# Substitutions in a minibinder against ribosomal protein uL22

Target, large ribosomal subunit protein uL22 from Staphylothermus marinus: MPTWHYSYKLRDESRIAKAVQFDIPVSIKDMREAVAAIRGKKVSEAKKLLENVIALREPIPFKRYKGKLSHKRGLPAKWKWPIGRYPVKAAKYLLRLLEHVEANADNKGLDKDKLVIVHIAAHKGMTLKRWMPRAFGRATPKFRRTSHVEIVVKEVD

Starting minibinder, 66 residues: EDYVYTIVEQEDEDGELRIYARVNDEPAQRVDDETFREMVRRHGGYSEEEIEEYMRRFREAVRRFQ

Folding the sequences together gives this model.
């Protein structure tokens, strides 16, 4: 194998850090909006936004349409609509995820200040069945919805 | 109590990429199928069906790291 080719492959792979988080006790709807708000940002900027959401200083837009995935919608009227919310719980778990992926990147020798979220996605996780005890030996089911998040960050100059 | 599992790929002492898992904010530890199963089993009253679904998702996550 050519030495420069091997070095390029190692540098490309060594400049990324990946993480997956299971069983986040947040609805997929909230998590989807929260991940959309930080997709493509520098990790440092994403963390600042999430901190501001947790402190109720900055809302995240809640959008019902996914046109941003395939094409841009020019909807100036939507920006005047009061559809901002504070998904504090989702933001707390995403902030934790970012801190974990930063630690992973630091372990690989990457510069935390140069990390960009190049991929992040939320999926519906398991619905866990729990039993809540009741009088006279009866139990009723209690369902716990979860979400699953995957993230890839890359060191970019 | 809510238990959130974070799966990452890290270099170990030998310089080889290994899979690490952490529960909430506990220190990450190296895992394989059996040790991740034990980690999940230890932290909740999961049914066998739920544990197998966790293992399915774990294996998919590991596959996506590759």

All structures and effects on binding described here were computed by a prediction model, and none was measured at the bench.

The site combined a target strand with a neighboring helix. The binder's first strand paired with that strand, Y5 and I7 making backbone hydrogen bonds to target F22 and V20. Binder T6, R22 and D25 gathered around H100 on the target helix, and D25 also formed a salt bridge with target R96. The binder's second helix covered target V20, F22, M126 and L128. Each mutant was compared with the baseline, the best design up to that point.

1. Relative to the starting design, E11Y strengthened the predicted association with the target. Binder E11, on the first strand, had only grazed target N107. The tyrosine made a backbone hydrogen bond to N107 and lay against target K108. An aromatic ring suits the long aliphatic stem of lysine, so it probably helped secure this part of the strand. E11Y entered the baseline.

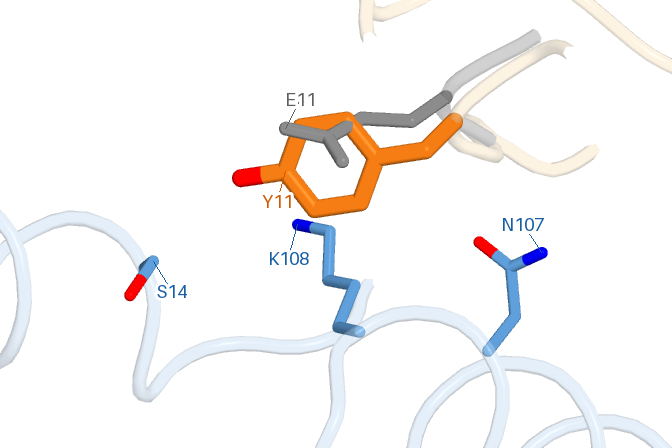
E11Y near target S14, N107 and K108, with the old side chain gray, the new one orange and target residues blue. The close-ups each come from a single predicted structure, whose polar contacts are dashed; some don't hold up in repeat predictions, and the text doesn't count them.

2. Predicted binding after E50F was about unchanged. On the second helix, binder E50 had rested against target M126 and L128, hydrogen-bonded to the K129 backbone and formed a salt bridge with R130. Phenylalanine kept only the M126 contact, and binder F36 left target F22. Nonpolar contact with methionine may have offset these losses. The baseline kept E50.

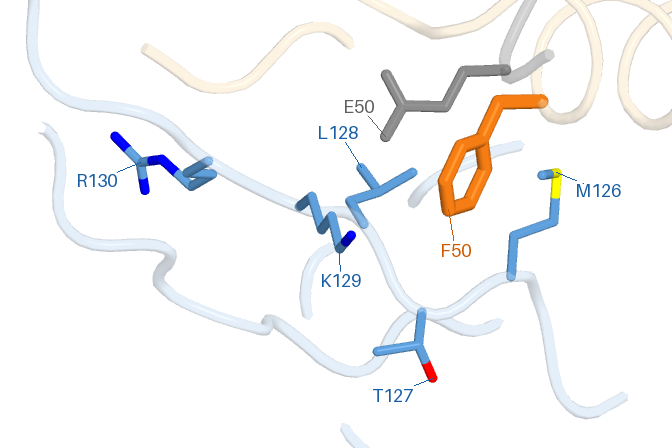
E50F beside the target stretch from M126 to R130.

3. For L17Y, the model expected binding to fall. Binder L17, on the second strand, had brushed target K108, whereas tyrosine found no lasting partner. Binder Q10 and Y11 lost their hold on target N107 and K108, while binder E9 met target K18 and approached the like-charged target E13. The leucine may have been supporting the adjacent strand, and it was retained.

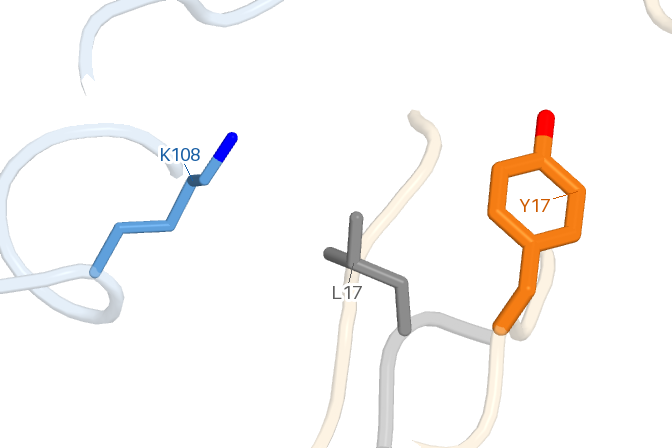
L17Y shown with target K108.

4. Logged D25L, and predicted affinity for the target worsened greatly. From a binder loop, D25 had lain against target R96, formed a salt bridge with it and hydrogen-bonded to target H100. The mutant could not be placed reliably on the target. A leucine side chain can make neither polar interaction, which was the likely cause, and D25 stayed.

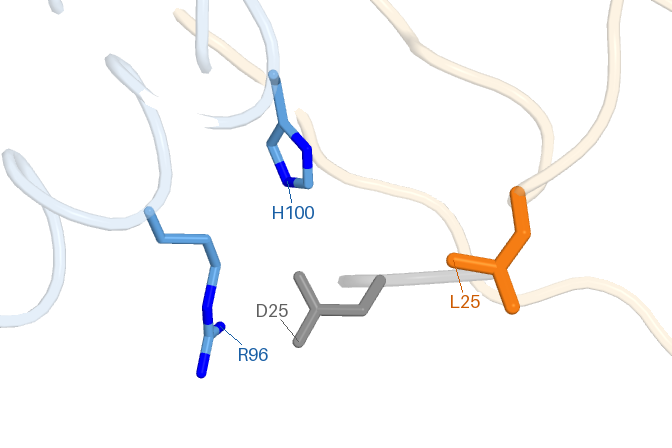
D25L laid onto the earlier design's pose, with target R96 and H100.

5. Carrying Y11V, the binder was predicted to bind worse than the baseline. Valine preserved both the backbone hydrogen bond to target N107 and the contact with target K108. Elsewhere, a backbone hydrogen bond to target K18 passed from binder F65 to R64. These contacts did not explain the decline, although the smaller side chain may have covered K108 less fully. Y11 was kept.

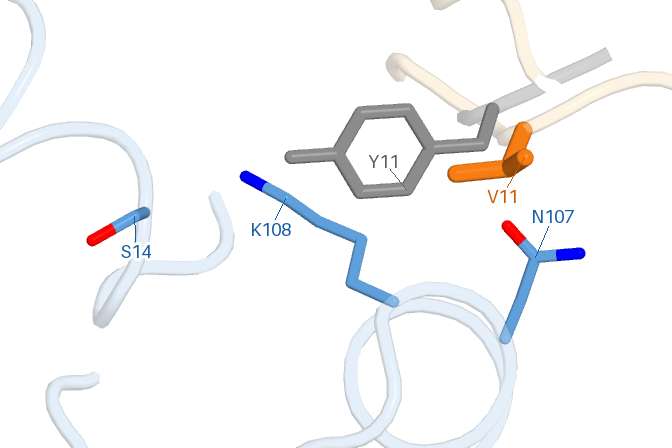
Y11V near target S14, N107 and K108.

6. Relative to the baseline, N24W disfavored complex formation in the model. Binder loop residue N24 had made only glancing contact with target R96 and H100. Tryptophan settled against target Y93 and R96, but binder D25 no longer packed against R96, and binder D2 came off target P25. The bulky ring possibly gained its place by disturbing the surrounding fit, and it was not adopted.

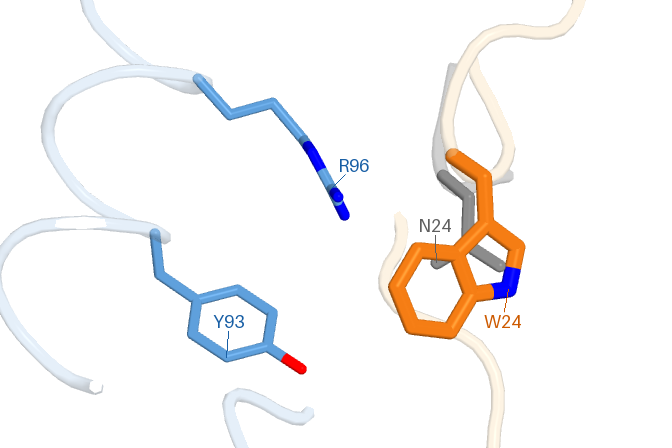
N24W beside target Y93 and R96.

7. L17F weakened the computed association relative to the baseline. The light touch of binder L17 on target K108 disappeared, as did the contacts of binder Q10 and Y11 with the target's N107–K108 patch. Since phenylalanine repeated the effect of tyrosine, the aromatic shape seemed a likelier problem than the hydroxyl group. L17 remained.

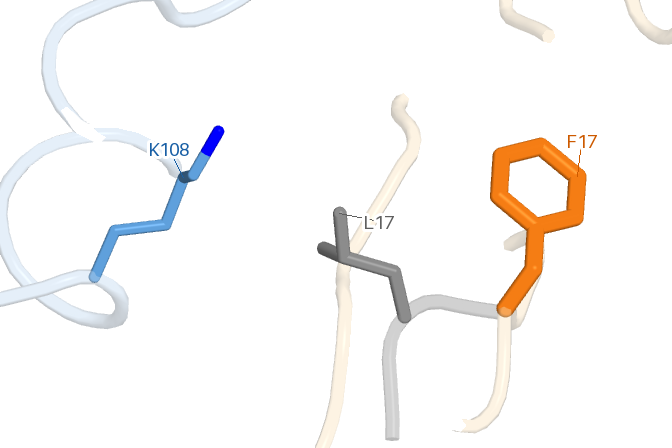
L17F shown with target K108.

8. Predicted binding after D25I was sharply reduced. As with leucine, no dependable bound arrangement emerged. Both side chains are nonpolar and differ only in branching, so their shared result suggested that this binder loop relied on the carboxylate's salt bridge to target R96 and hydrogen bond to target H100. The substitution was dropped.

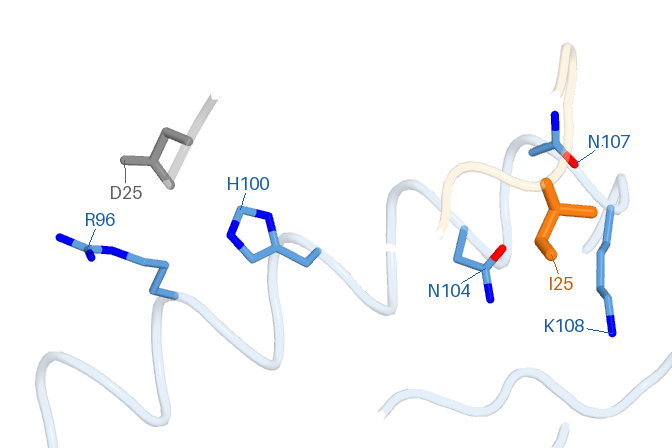
D25I laid onto the earlier design's pose, with target R96, H100, N104, N107 and K108.

9. With F36K, binding was expected to fall. Binder F36, on the first helix, had leaned on target F22, and lysine instead formed a salt bridge with target D23. Binder E9 gained a salt bridge to target K18 and binder Y46 engaged target K129, but binder E50 lost target M126, L128 and K129. The new charge pairs apparently did not repay the lost packing, and F36 was retained.

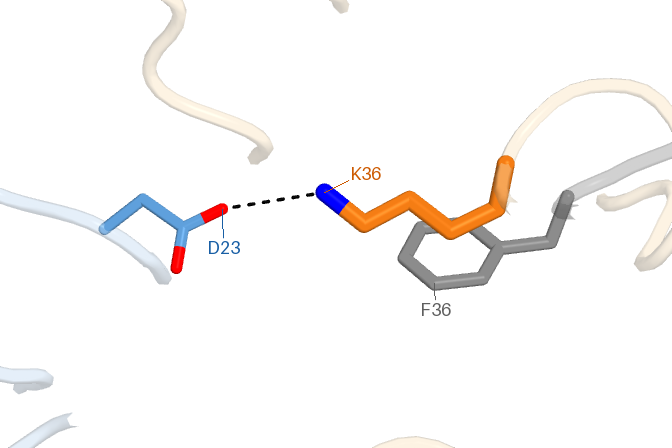
F36K near target D23, with the old binder laid onto the new pose.

10. Logged V4K, with a worsening of modelled affinity. Binder V4, just ahead of the first strand, had nestled among target Q21, I24 and Y93. Lysine kept Q21 and Y93 but exchanged I24 for D23. Binder R57 gained a hydrogen bond to the target K124 backbone, and binder D25 stopped packing against target R96. A compact nonpolar group probably suited I24 better than a long charged one. V4 stayed.

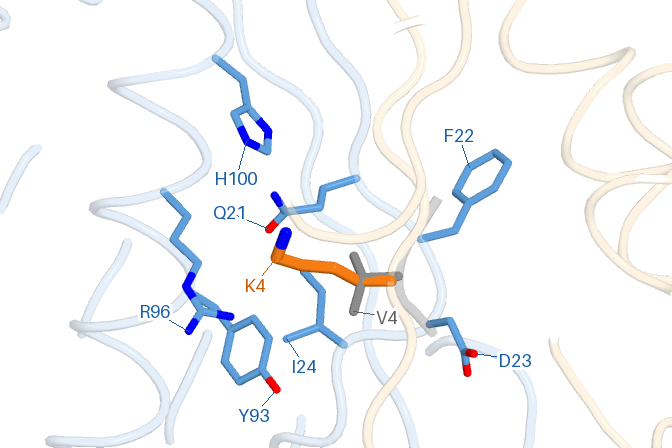
V4K among target residues including Q21, D23, I24 and Y93.

11. Carrying R57W, the binder was predicted to bind much like the baseline. From the second helix, binder R57 had stretched across target F22, G125 and M126. Tryptophan kept F22 and otherwise turned to target H123 and H148, while binder E50 lost its hydrogen bond to the target K129 backbone. This looked like an even exchange of packing surfaces, and it was not carried forward.

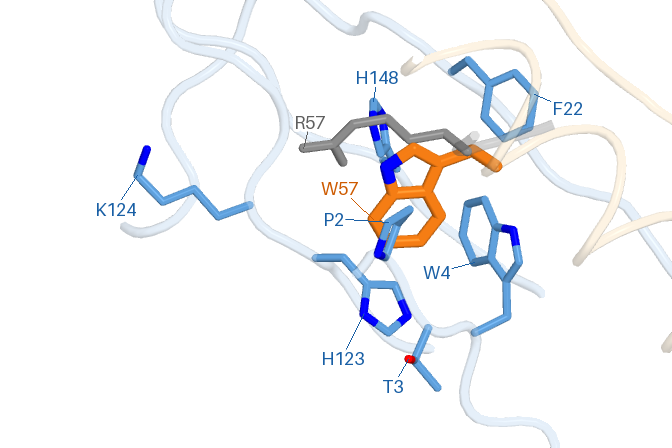
R57W among target residues including F22, H123, K124 and H148.

12. In the prediction, L17D strongly disfavored complex formation relative to the baseline. Aspartate merely skimmed target K9, where leucine had skimmed target K108. Binder Y11 lost its backbone hydrogen bond to target N107, and binder D25 lost its packing against target R96 and its hydrogen bond to target H100. Together with the aromatic mutants, this suggested that leucine's shape and hydrophobicity helped position other binder residues. L17 was kept.

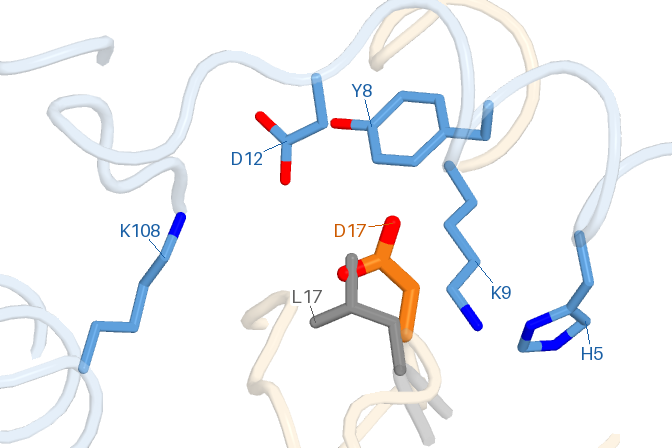
L17D shown with target H5, Y8, K9, D12 and K108.

13. Relative to the baseline, T6V greatly weakened the predicted association. Binder T6, on the first strand, had hydrogen-bonded to target Q21 and sat against target H100. With valine, the model found no trustworthy placement for the binder. Valine is nearly the same shape as threonine but has a methyl in place of the hydroxyl, which pointed to the hydrogen bond as the important feature. T6 remained.

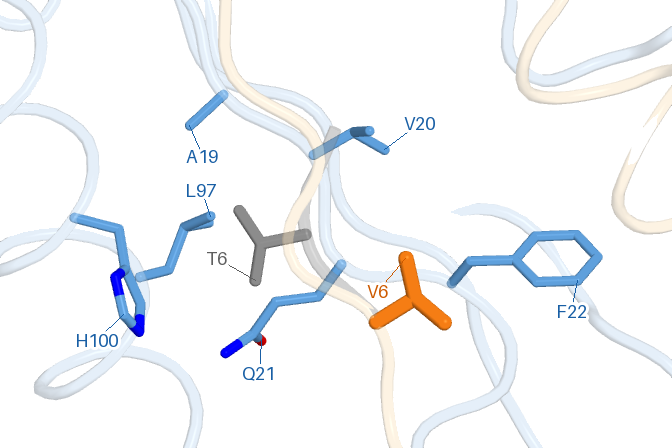
T6V near target A19, V20, Q21, F22, L97 and H100.

14. Computed binding after R64N stayed about the same. Binder R64, near the end of the second helix, had formed a salt bridge with target E150, while the shorter, neutral asparagine only just reached target K18. The bridge seemed to contribute little overall, as is common when water competes for charged groups. The baseline kept R64.

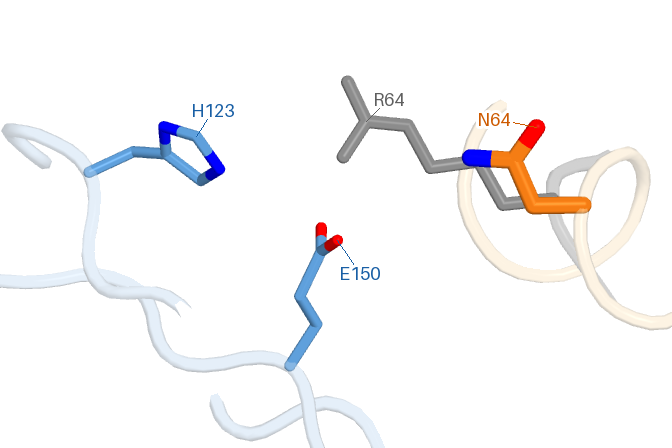
R64N shown with target H123 and E150.

15. For Y54H, the model expected binding to rise greatly. On the binder's second helix, histidine did what tyrosine had done, hydrogen-bonding to target D23 and resting against target D23 and M126. Elsewhere, binder D25 lost its packing against target R96 but kept the salt bridge. The contacts did not account for so large a gain, though the smaller ring may have met D23 with better geometry. Y54H joined E11Y in the baseline.

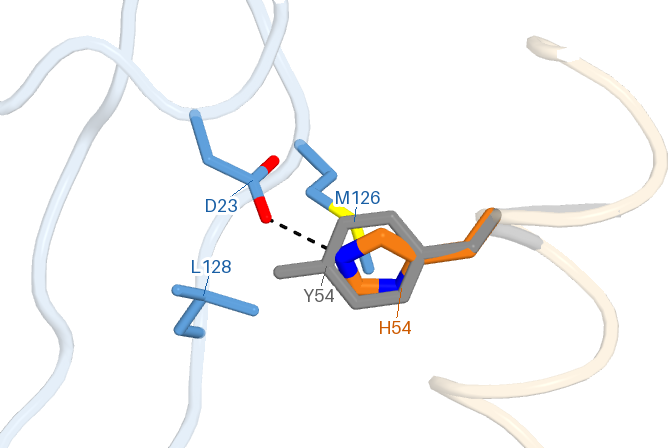
Y54H beside target D23, M126 and L128.

16. Logged Y11D, and predicted affinity dropped far below the new baseline. Aspartate kept neither the backbone hydrogen bond to target N107 nor the contact with target K108, and the binder shifted. Binder D2 left target P25 and R144, and binder V4 left target Q21. Binder Y3 took over P25, while binder Y5 met target Q21 and Y93. Despite the lysine's positive charge, this patch appeared to prefer a packing surface to an acid. Y11 stayed.

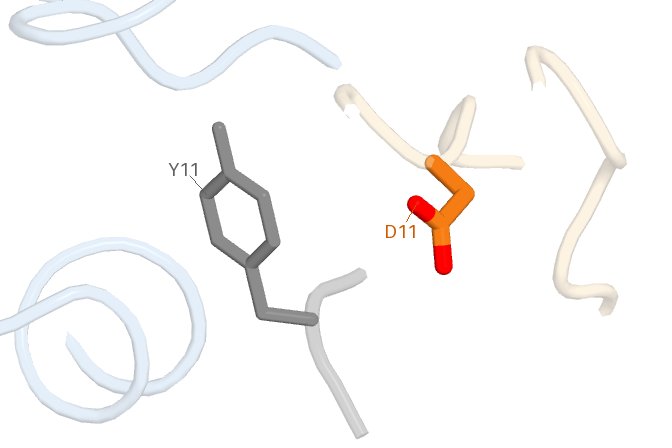
Y11D, with the old binder laid onto the new pose and no target residue close enough to draw.

17. Carrying E16R, the binder was expected to bind about as well as the baseline. Neither glutamate nor arginine at this second-strand position had a persistent contact with the target, which probably explained why reversing the charge mattered so little. The substitution was not kept.

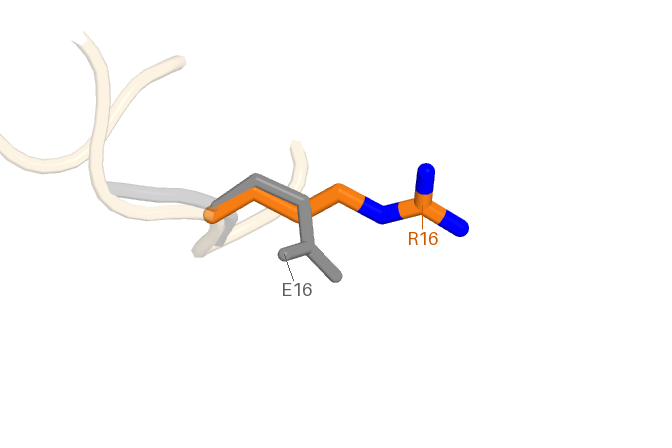
E16R, with no target residue near enough to be shown.

The best design overall was E11Y+Y54H, with a confidently modelled interface and far better predicted binding than the start.

Final sequence: EDYVYTIVEQYDEDGELRIYARVNDEPAQRVDDETFREMVRRHGGYSEEEIEEHMRRFREAVRRFQ

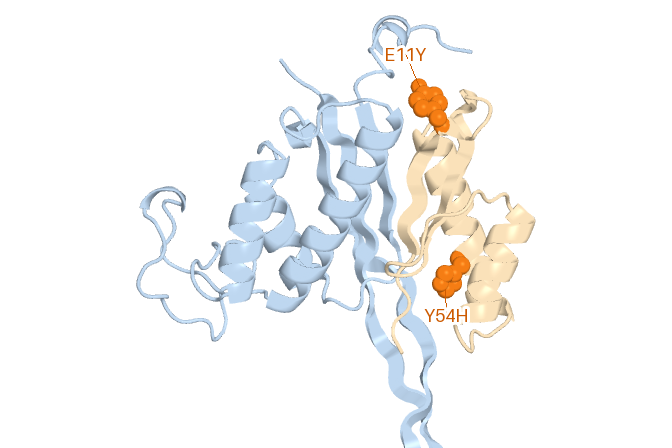
The final complex, with the target pale blue, the binder pale orange and the side chains of binder Y11 and H54 as orange spheres.

Against this target, the predictions favored a binder strand paired with target V20 and F22, flanked by specific polar contacts. They favored a hydroxyl at binder position 6 for target Q21 and a carboxylate at position 25 for target R96 and H100. Nonpolar replacements at either position were very costly. At binder position 54, histidine was much preferred to tyrosine beside target D23 and M126.

For packing, the predictions favored tyrosine at binder position 11 against target K108, compact valine at position 4 near target I24 and Y93, and phenylalanine at position 36 on target F22. They also favored leucine at position 17, although it hardly met the target. They disfavored acids or valine at position 11, lysine at 4 or 36, aromatic rings or aspartate at 17, and tryptophan at 24. Binder positions 16, 50, 57 and 64 tolerated the substitutions tried, even where a salt bridge was lost, so the predictions left the most freedom there.